The site on this target poses a mixed chemical problem. Its core is a greasy groove between helices, lined with phenylalanine, methionine and leucine, which calls for water-shy side chains of the right size. Around that groove lie charged residues of both signs, where a binder's charge can meet a partner or a rival, and to one side sits a loop surface rich in tryptophan, tyrosine and proline. The target is a heme NO-binding domain-containing protein from the candidate division Zixibacteria, and the binder is a 66-residue minibinder. Nobody has measured how tightly any of these designs bind; the structures and the rankings alike are computed.

Target sequence: MNGAMFNSLARFIDKNYPQVSFSDLCQKASLRTNIFAELTWYPDEDFTEIMQALADQTETDPPALWREFGRETFSYFADIFSDYMSGVKSLGDLITAVNRIHHDIKRDGLGTPPRLEFRKASPGHFEIRYSSDRNLNDFFLGMLEGAAKHFQTEVKILGRKERGKLIVTISIKEPEMVVV

Starting binder sequence: SDREERAAAKAFKPFFLMFSDPDFEALKKRAKTPEQKRIVEEAEKKYSEEDLKALQELLEELRRDE

Predicted structure:
């Protein structure tokens, strides 16, 4: 897990669960640190144990907590990079850009992004194949919900498992405000 | 459009970095010694704190040698 994920979780907790200390959760998860460097990789279990400790302390359902975290993570990035977002007109533009985003990350030597395969099945219908052994399905679905909210786009998001992979089908109404 | 796709890619690149992995395929090609190859392979297989720390030290060594 990239250290950026831990930093996003710390911000999420500070905003949405201010009664909870990120540092205390790291201690409860038996982590050696509560400070994470971006572009440094940490065991996935370290992150999932912090999330489980948060779920336990707040008495929240872990899948729902992961999904909430995904929504809030997208919203945070959209706010921070709002000037750059002015060039992105629709959820469809973002979804179709995914392969380029992944190519640019790998080209620049920044890492290997999770495998995402995008297909436009028909107008307003997209299929995303998200392959993850990291059990991040609820986080990914939450991020897509956050994106739909940001672009004010009505969506139907369906996830199904196929041979241990998450297949996400997104049905969107073509954005009336941003599709010219 | 290609223009809008490029704008999205620039805006969301940092966002997608959060759930990236080390580029193990590139590291396997760059590892020269049997020890370096073992460090990369153990980190990919186990993904433990010790193995990821050893991988990070190797990455810094390889960057200095370039």
């Amino acid at each position: 897990m990239n250290g950026a994920m831990f930093n996003s979780l710390a911000r999420f907790i500070d905003k949405n669960y201010p009664q909870v200390s990120f540092s205390d959760l790291c201690q409860k998860a038996s982590l050696r640190t509560n400070i994470f460097a971006e572009l440094t990789w940490y065991p996935d279990e370290d992150f999932t144990e912090i999330m489980q400790a948060l779920a336990d302390q707040t008495e929240t359902d872990p899948p729902a907590l992961w999904r909430e975290f995904g929504r809030e993570t997208f919203s945070y990035f959209a706010d921070i990079f709002s000037d750059y977002m002015s060039g992105v007109k629709s959820l469809g533009d973002l979804i179709t850009a995914v392969n380029r985003i992944h190519h640019d990350i790998k080209r620049d030597g920044l890492g290997t992004p999770p495998r995402l395969e995008f297909r436009k099945a028909s107008p307003g219908h997209f299929e995303i194949r998200y392959s993850s052994d990291r059990n991040l399905n609820d986080f990914f679905l939450g991020m897509l919900e956050g994106a739909a909210k940001h672009f004010q786009t009505e969506v139907k998001i369906l996830g199904r498992k196929e041979r241990g992979k998450l297949i996400v089908t997104i049905s969107i109404k073509e954005p009336e405000m941003v599709v010219v | 459009s290609d223009r809008e796709e490029r704008a999205a890619a620039k805006a969301f690149k940092p966002f997608f970095l959060m759930f990236s992995d080390p580029d193990f395929e590139a590291l396997k090609k760059r590892a020269k010694t049997p020890e370096q190859k073992r460090i990369v392979e153990e980190a990919e297989k186990k993904y433990s704190e010790e193995d990821l720390k050893a991988l990070q030290e190797l990455l810094e060594e390889l960057r200095r040698d370039e």

The binder's helix 1 fills most of the groove. In the starting model, its F12, F15, F16 and M18 reach the greasy core, K13 pairs with the target's D108, and D21, in the loop that follows, pairs with the target's R134. Helix 4 brings L52 against the target's W41, Y42 and P43. This start is the first parent sequence; a mutant that ranks better takes over that role.

The first mutant, E4W/M18N, changes both ends of helix 1. It ranks worse, and the parent sequence stays. In the parent, E4 sits near the target's D93, a like charge, while M18 is buried against the target's A4, M5, S8, T73 and F77. The model places neither new side chain reliably. Asparagine is shorter and more polar than methionine, which probably suits this greasy pocket poorly, but the pair cannot be separated.

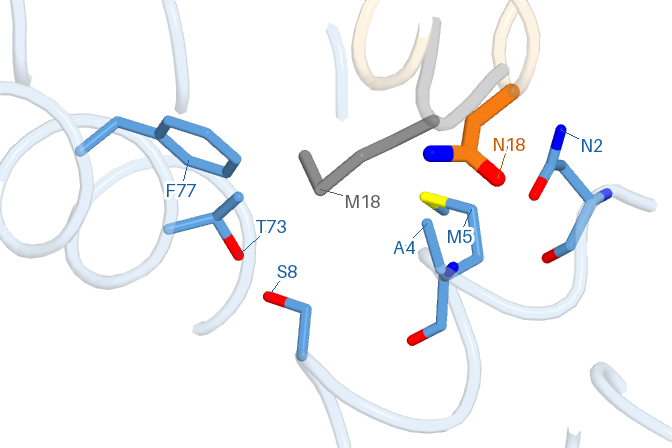
M18N laid onto the parent's pose, with the old side chain gray, the new one orange, and the target's A4, M5, S8, T73 and F77 among the residues in blue. The close-ups each come from a single predicted structure, whose polar contacts are dashed; a bond that most other predictions lack is treated as absent in the text.

Next comes E4Y/L17V, again on helix 1. This mutant ranks better and becomes the parent sequence. Y4 replaces a negative charge near the target's D93 with an aromatic ring that rests on G87, K89 and D93. V17 keeps its backbone hydrogen bond to the target's N2 and its contact with I105 and L110, but gives up L39. Losing the like charge at position 4 may help; how much each replacement contributes is unknown.

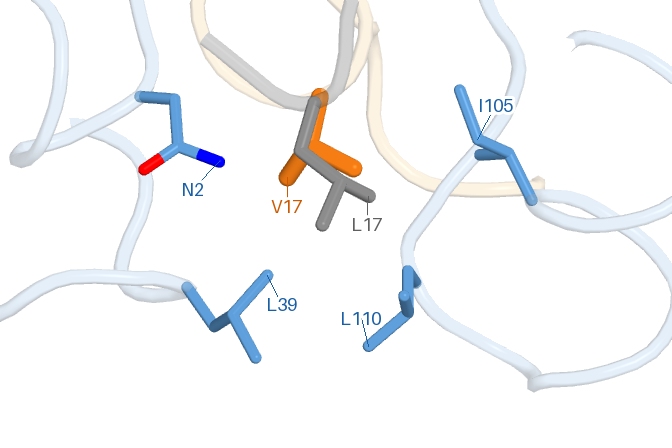
L17V on the binder, with the target's N2, L39, I105 and L110.

The mutant E5R reverses a charge one residue along. The replacement is predicted to be helpful, and it is carried forward. E5 had a salt bridge with the target's R100 and touched A97; R5 loses the salt bridge and lies against T96 and A97. Elsewhere, the binder's S20 gains a hydrogen bond to the backbone of the target's L110, and Y47 gains one to R134. The contacts at position 5 do not by themselves explain the gain.

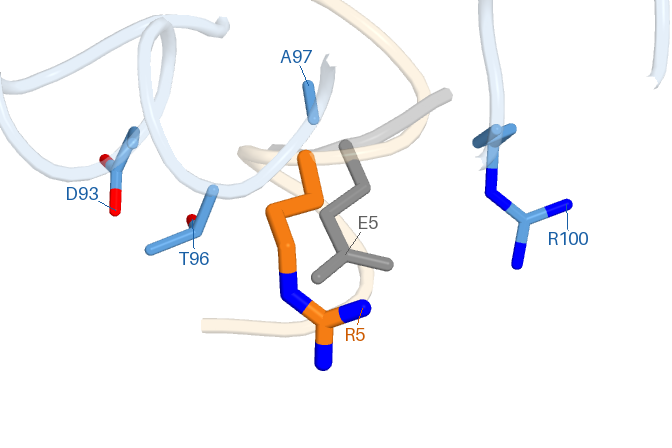
E5R on the binder, with the target's D93, T96, A97 and R100.

A11G/S20L pairs a change in the middle of helix 1 with one in the loop after it. It ranks far worse, so the parent sequence is kept. A11 touches the target's M85. S20 makes a backbone hydrogen bond to W41, uses its side chain to bond the backbone of L110, and rests on G111. In the mutant neither position has a dependable pose. Leucine has no hydroxyl with which to replace the side-chain bond, a likely part of the cost, though the glycine may share the blame.

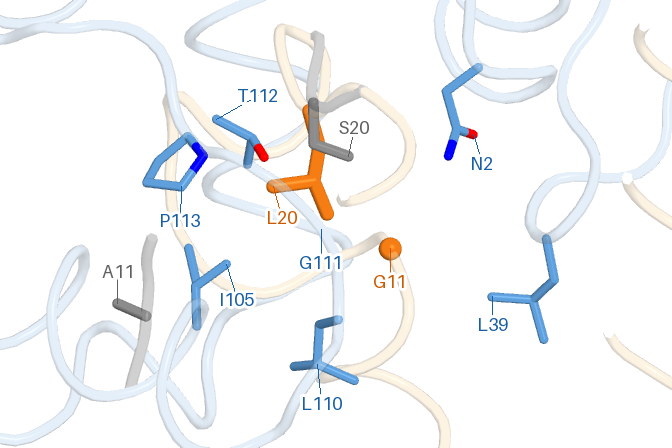
S20L and A11G on the binder, with target residues including N2, L110, G111 and T112.

F19L trims an aromatic side chain at the end of helix 1. The mutant is superior by the score and becomes the parent sequence. F19 lies on the target's P114 and F139; L19 keeps both and adds M5. A smaller side chain that is still greasy seems to suit this spot. The change is not free of losses, since Y4 lets go of the target's G87 and M18 of T73.

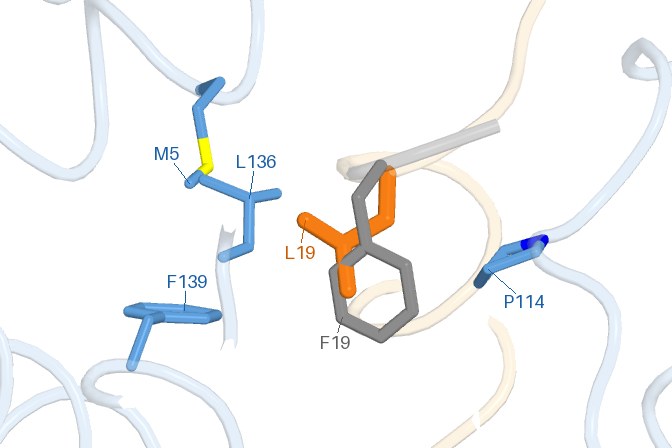
F19L on the binder, with the target's M5, P114, L136 and F139.

K45R swaps one positive residue for another on helix 3. It is predicted to diminish binding by a large margin, and the parent sequence stands. Neither K45 nor R45 has a steady contact with the target, and charge is conserved, so the contacts offer no explanation for so large a drop.

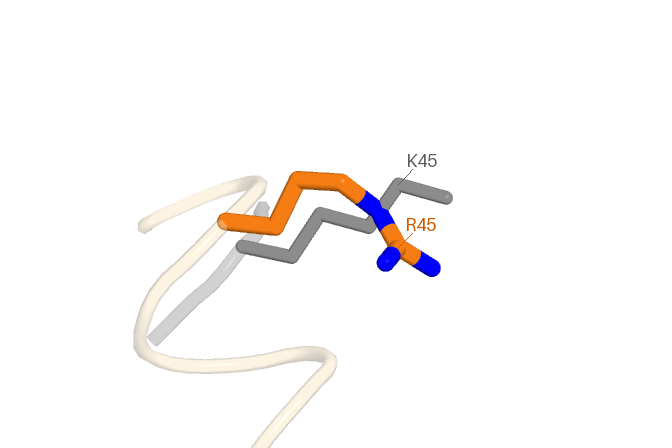
K45R on the binder, with no target residue close enough to be drawn.

F12Y/F16Y adds a hydroxyl to each of two rings on helix 1. The mutant ranks far worse and is not carried forward. F12 is held by the target's F74, F77, A78, M85 and L94, and F16 by V98, I101, H102, P114 and L116. Both tyrosines lack a reliable pose. A polar hydroxyl probably sits badly in such greasy surroundings, although the test does not say which ring matters more.

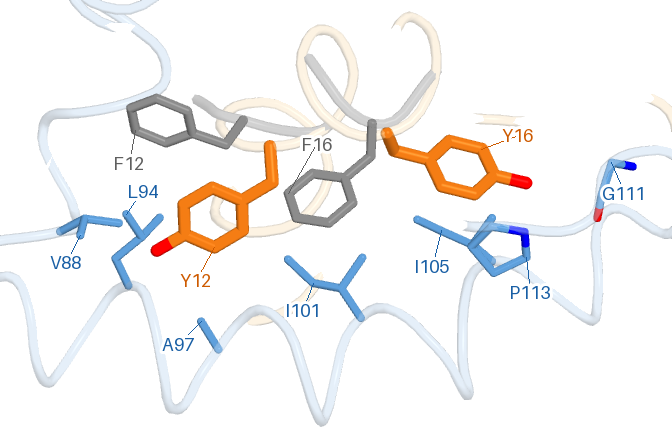
F12Y and F16Y on the binder, with target residues including V88, L94, I101 and P113.

M18L returns to the buried methionine with another greasy residue. The replacement is predicted to be strongly harmful, and M18 stays. This is a puzzle, because L18 touches the same target residues as M18: A4, M5 and F77. Nearby, F12 gains V88 and F151, while R5 loses A97, A7 loses G87 and A8 loses V88. Leucine's different shape may disturb the fit, but the contacts do not settle it.

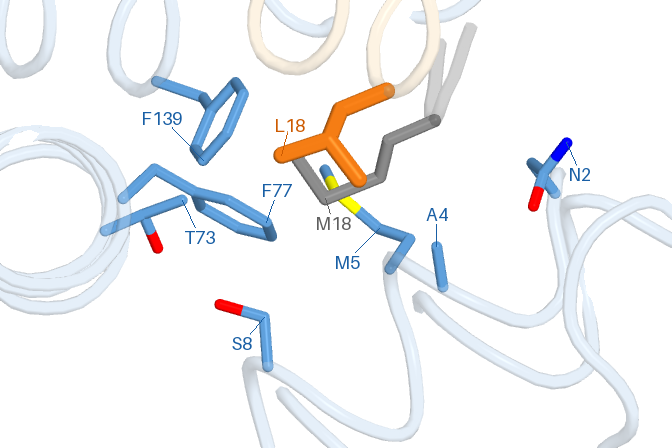
M18L on the binder, with target residues including A4, M5, T73, F77 and F139.

L52V shortens a side chain on helix 4, away from the groove. The modelled interaction gets much weaker, and the parent sequence is unchanged. L52 lies on the target's W41, Y42 and P43, whereas V52 has no trustworthy placement there. Valine is greasy too, so its smaller size is the likelier problem: it may not fill the space against this aromatic surface.

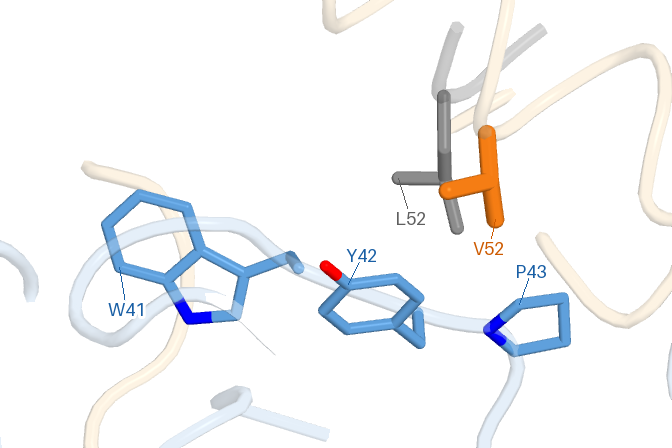
L52V on the binder, with the target's W41, Y42 and P43.

K13R/F15E puts one conservative and one drastic change on helix 1. The mutant is far inferior by the score, and it is dropped. K13 has a salt bridge with the target's D108 and touches D104 and I105, with the like charge of R107 nearby. F15 is packed among T73, F77, F139 and M143. Neither new side chain is placed with confidence. A negative charge among those greasy residues is the more obvious liability, but K13R was not tried alone.

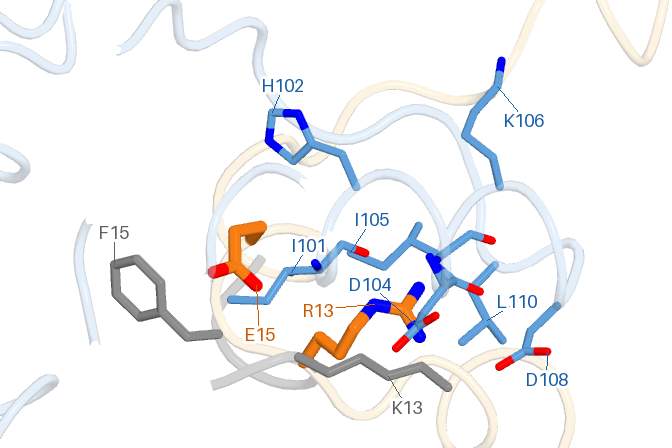
K13R and F15E laid onto the parent's pose, with target residues including I101, D104, I105, K106 and D108.

D2N/F12Y combines a change at the start of helix 1 with a second try of tyrosine at position 12. It ranks worse, though not drastically so, and the parent sequence remains. D2 has only a faint contact with the target's R100, and N2 has none. Y12 is now placed, keeping F74, M85 and L94 but losing F77 and A78. The added polarity again fits poorly with a greasy pocket, while the lost charge at position 2 could also contribute.

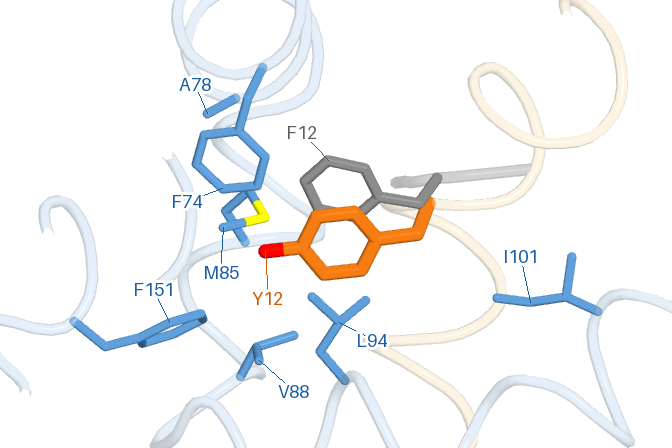
F12Y on the binder, with target residues including F74, A78, M85, L94 and F151.

D51A removes a negative charge from helix 4. The mutant ranks better and becomes the parent sequence. Position 51 has no steady contact with the target before or after, so any benefit must be indirect. Elsewhere, the binder's E25 gains a salt bridge with the target's K106, and K13 moves out of reach of D104 and of the like-charged R107. Whether these shifts cause the gain is unclear.

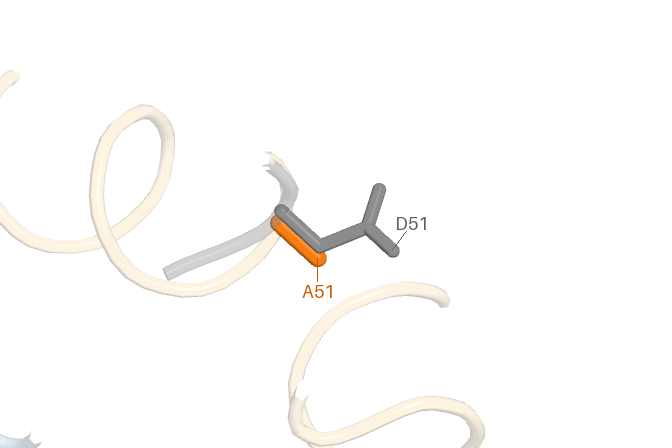
D51A on the binder, with no target residue close enough to be drawn.

M18H tests a polar ring at the methionine position. It is predicted to diminish binding severely, so the parent sequence keeps M18, which now touches the target's A4, M5, T73, F77 and F139. H18 has no dependable pose. Histidine is more polar than methionine, a probable handicap among these mostly greasy neighbours.

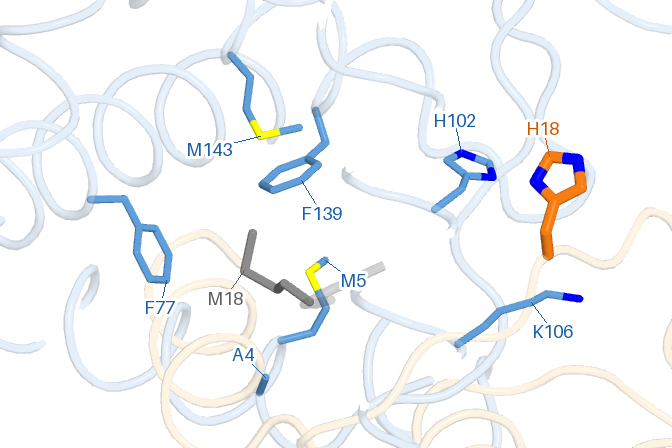
M18H laid onto the parent's pose, with target residues including A4, M5, F77, F139 and M143.

R5Q/P14E places two polar replacements on helix 1. The mutant ranks worse and is set aside. Q5 does well by its contacts: it hydrogen-bonds to the target's T96 and touches both T96 and A97, where R5 touches only T96. P14 lies on F77 and F81, and E14 keeps only F81. The loss of greasy contact at position 14 is a plausible cause, but the salt bridge from E25 to the target's K106 disappears as well.

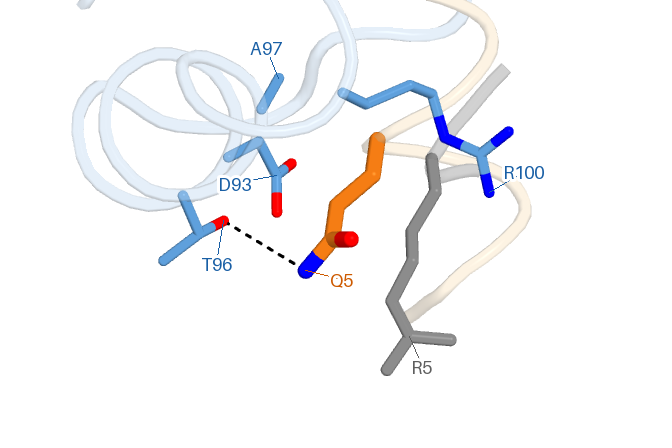
R5Q on the binder, with the target's D93, T96, A97 and R100.

Q56N shortens a polar side chain on helix 4. It makes almost no difference to the ranking, and the parent sequence is retained. Q56 touches the target's T40; N56 does too, and its side chain adds a hydrogen bond to the backbone of W41. Against that, S20 loses its hydrogen bond to N2. The gains and losses may roughly cancel.

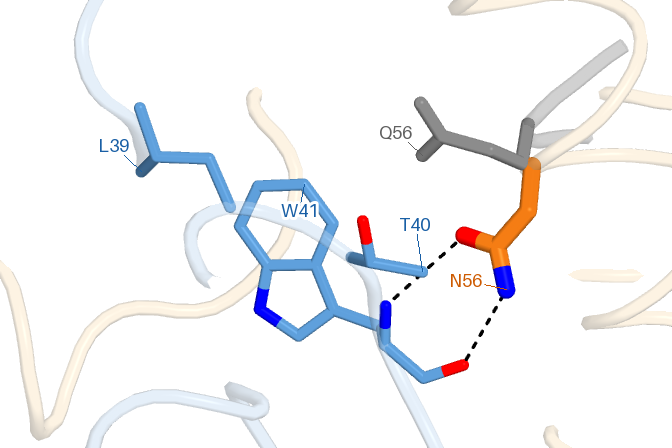
Q56N on the binder, with the target's L39, T40 and W41.

F12E gives position 12 a negative charge, this time with no second change. The mutant ranks far worse, and F12 stays. In the parent, F12 is surrounded by the target's V88, L91, L94 and F151; E12 cannot be placed confidently. A charged side chain has little to gain among such greasy residues, which likely explains the drop.

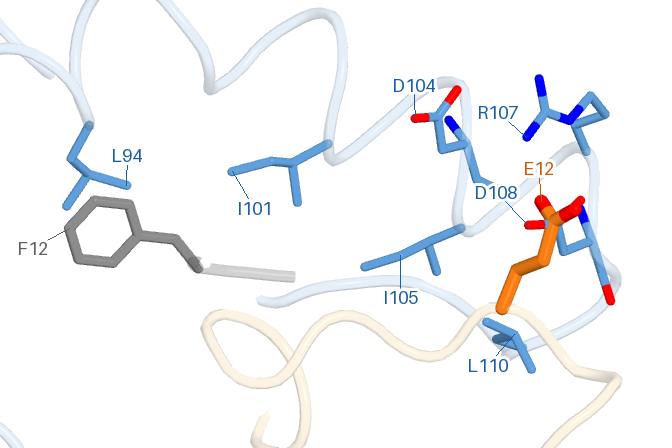
F12E laid onto the parent's pose, with target residues including L94, I101, D104, I105 and D108.

A8S adds a small hydroxyl on helix 1. The replacement is predicted to be harmless, neither better nor worse, and it is not adopted. A8 rests on the target's D93; S8 has only faint contact with V88, D93 and A97. Y4 gains a hydrogen bond to D93, while A7 loses G87. So small a change at a lightly held position may simply have little effect.

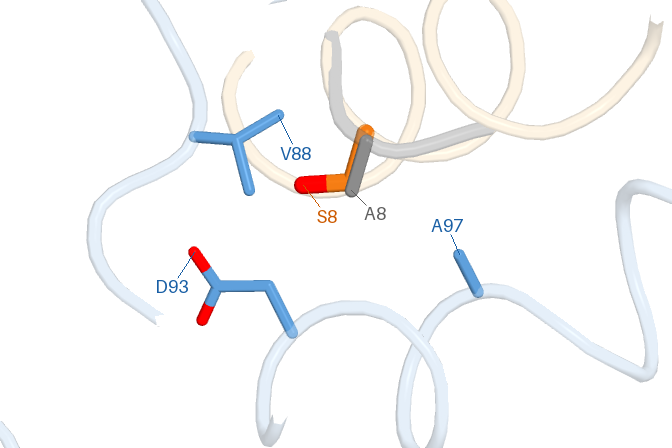
A8S on the binder, with the target's V88, D93 and A97.

R5E/A26S restores the glutamate at position 5 and changes a residue on helix 2. The mutant ranks level with the parent sequence, which is kept. R5 touches the target's T96, and E5 touches T96 and A97. Neither A26 nor S26 has a steady contact. Either charge seems tolerable at position 5 in this background, unless the two replacements offset each other.

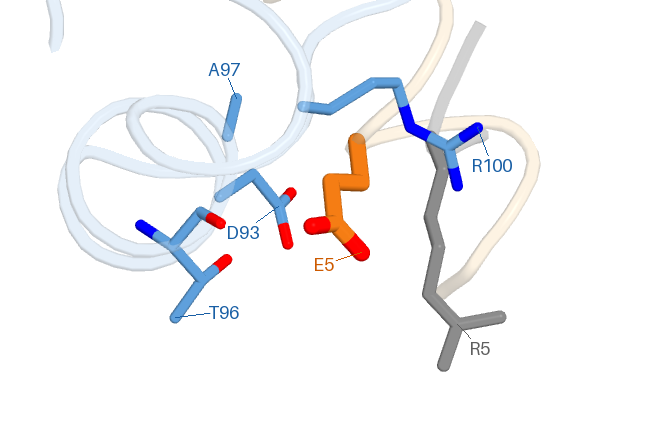
R5E on the binder, with the target's D93, T96, A97 and R100.

The overall best is therefore the parent sequence that D51A produced. It carries E4Y, E5R, L17V, F19L and D51A, and ranks far better than the start.

Final binder sequence: SDRYRRAAAKAFKPFFVMLSDPDFEALKKRAKTPEQKRIVEEAEKKYSEEALKALQELLEELRRDE

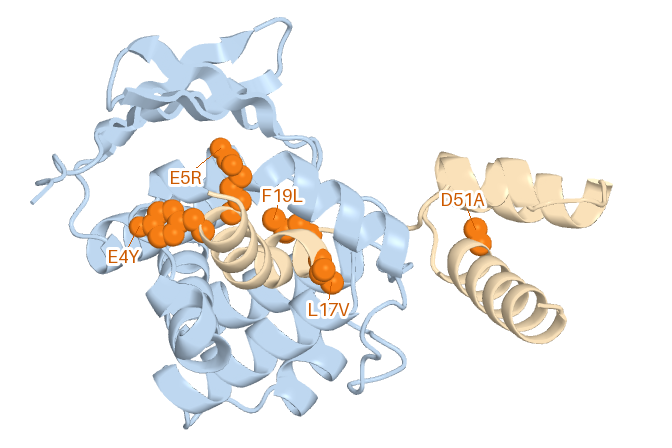
The whole final complex, with the target pale blue, the binder pale orange, and the side chains that differ from the start shown as orange spheres.

What this target wants, as far as the predictions go, is a greasy first helix whose side chains are closely matched to the groove. They favor phenylalanine at position 12, where glutamate fails alone and tyrosine fails twice in company. Methionine is favored at 18, since leucine and histidine each rank far worse alone. Phenylalanine at 15 and 16 also looks worth keeping, but its replacements were tested only in pairs. Leucine is preferred to phenylalanine at 19, against the target's M5, P114 and F139.

On helix 4, the predictions favor leucine at 52 against W41, Y42 and P43, with valine too small a substitute. At the edges, tyrosine at 4 and valine at 17 are favored as a pair. Keeping serine at 20, which bonds to the target's loop backbone, and lysine at 13, which pairs with D108, is sensible but not proven by a single change.

Positions 8 and 56 tolerate modest polar changes. Position 5 is less clear: arginine helps when introduced, yet glutamate later does as well alongside A26S. The main thing to avoid is polarity or charge in the greasy core. Positions far from the target also deserve care, because K45R and D51A shift the ranking in opposite directions without touching it, for reasons the contacts do not show.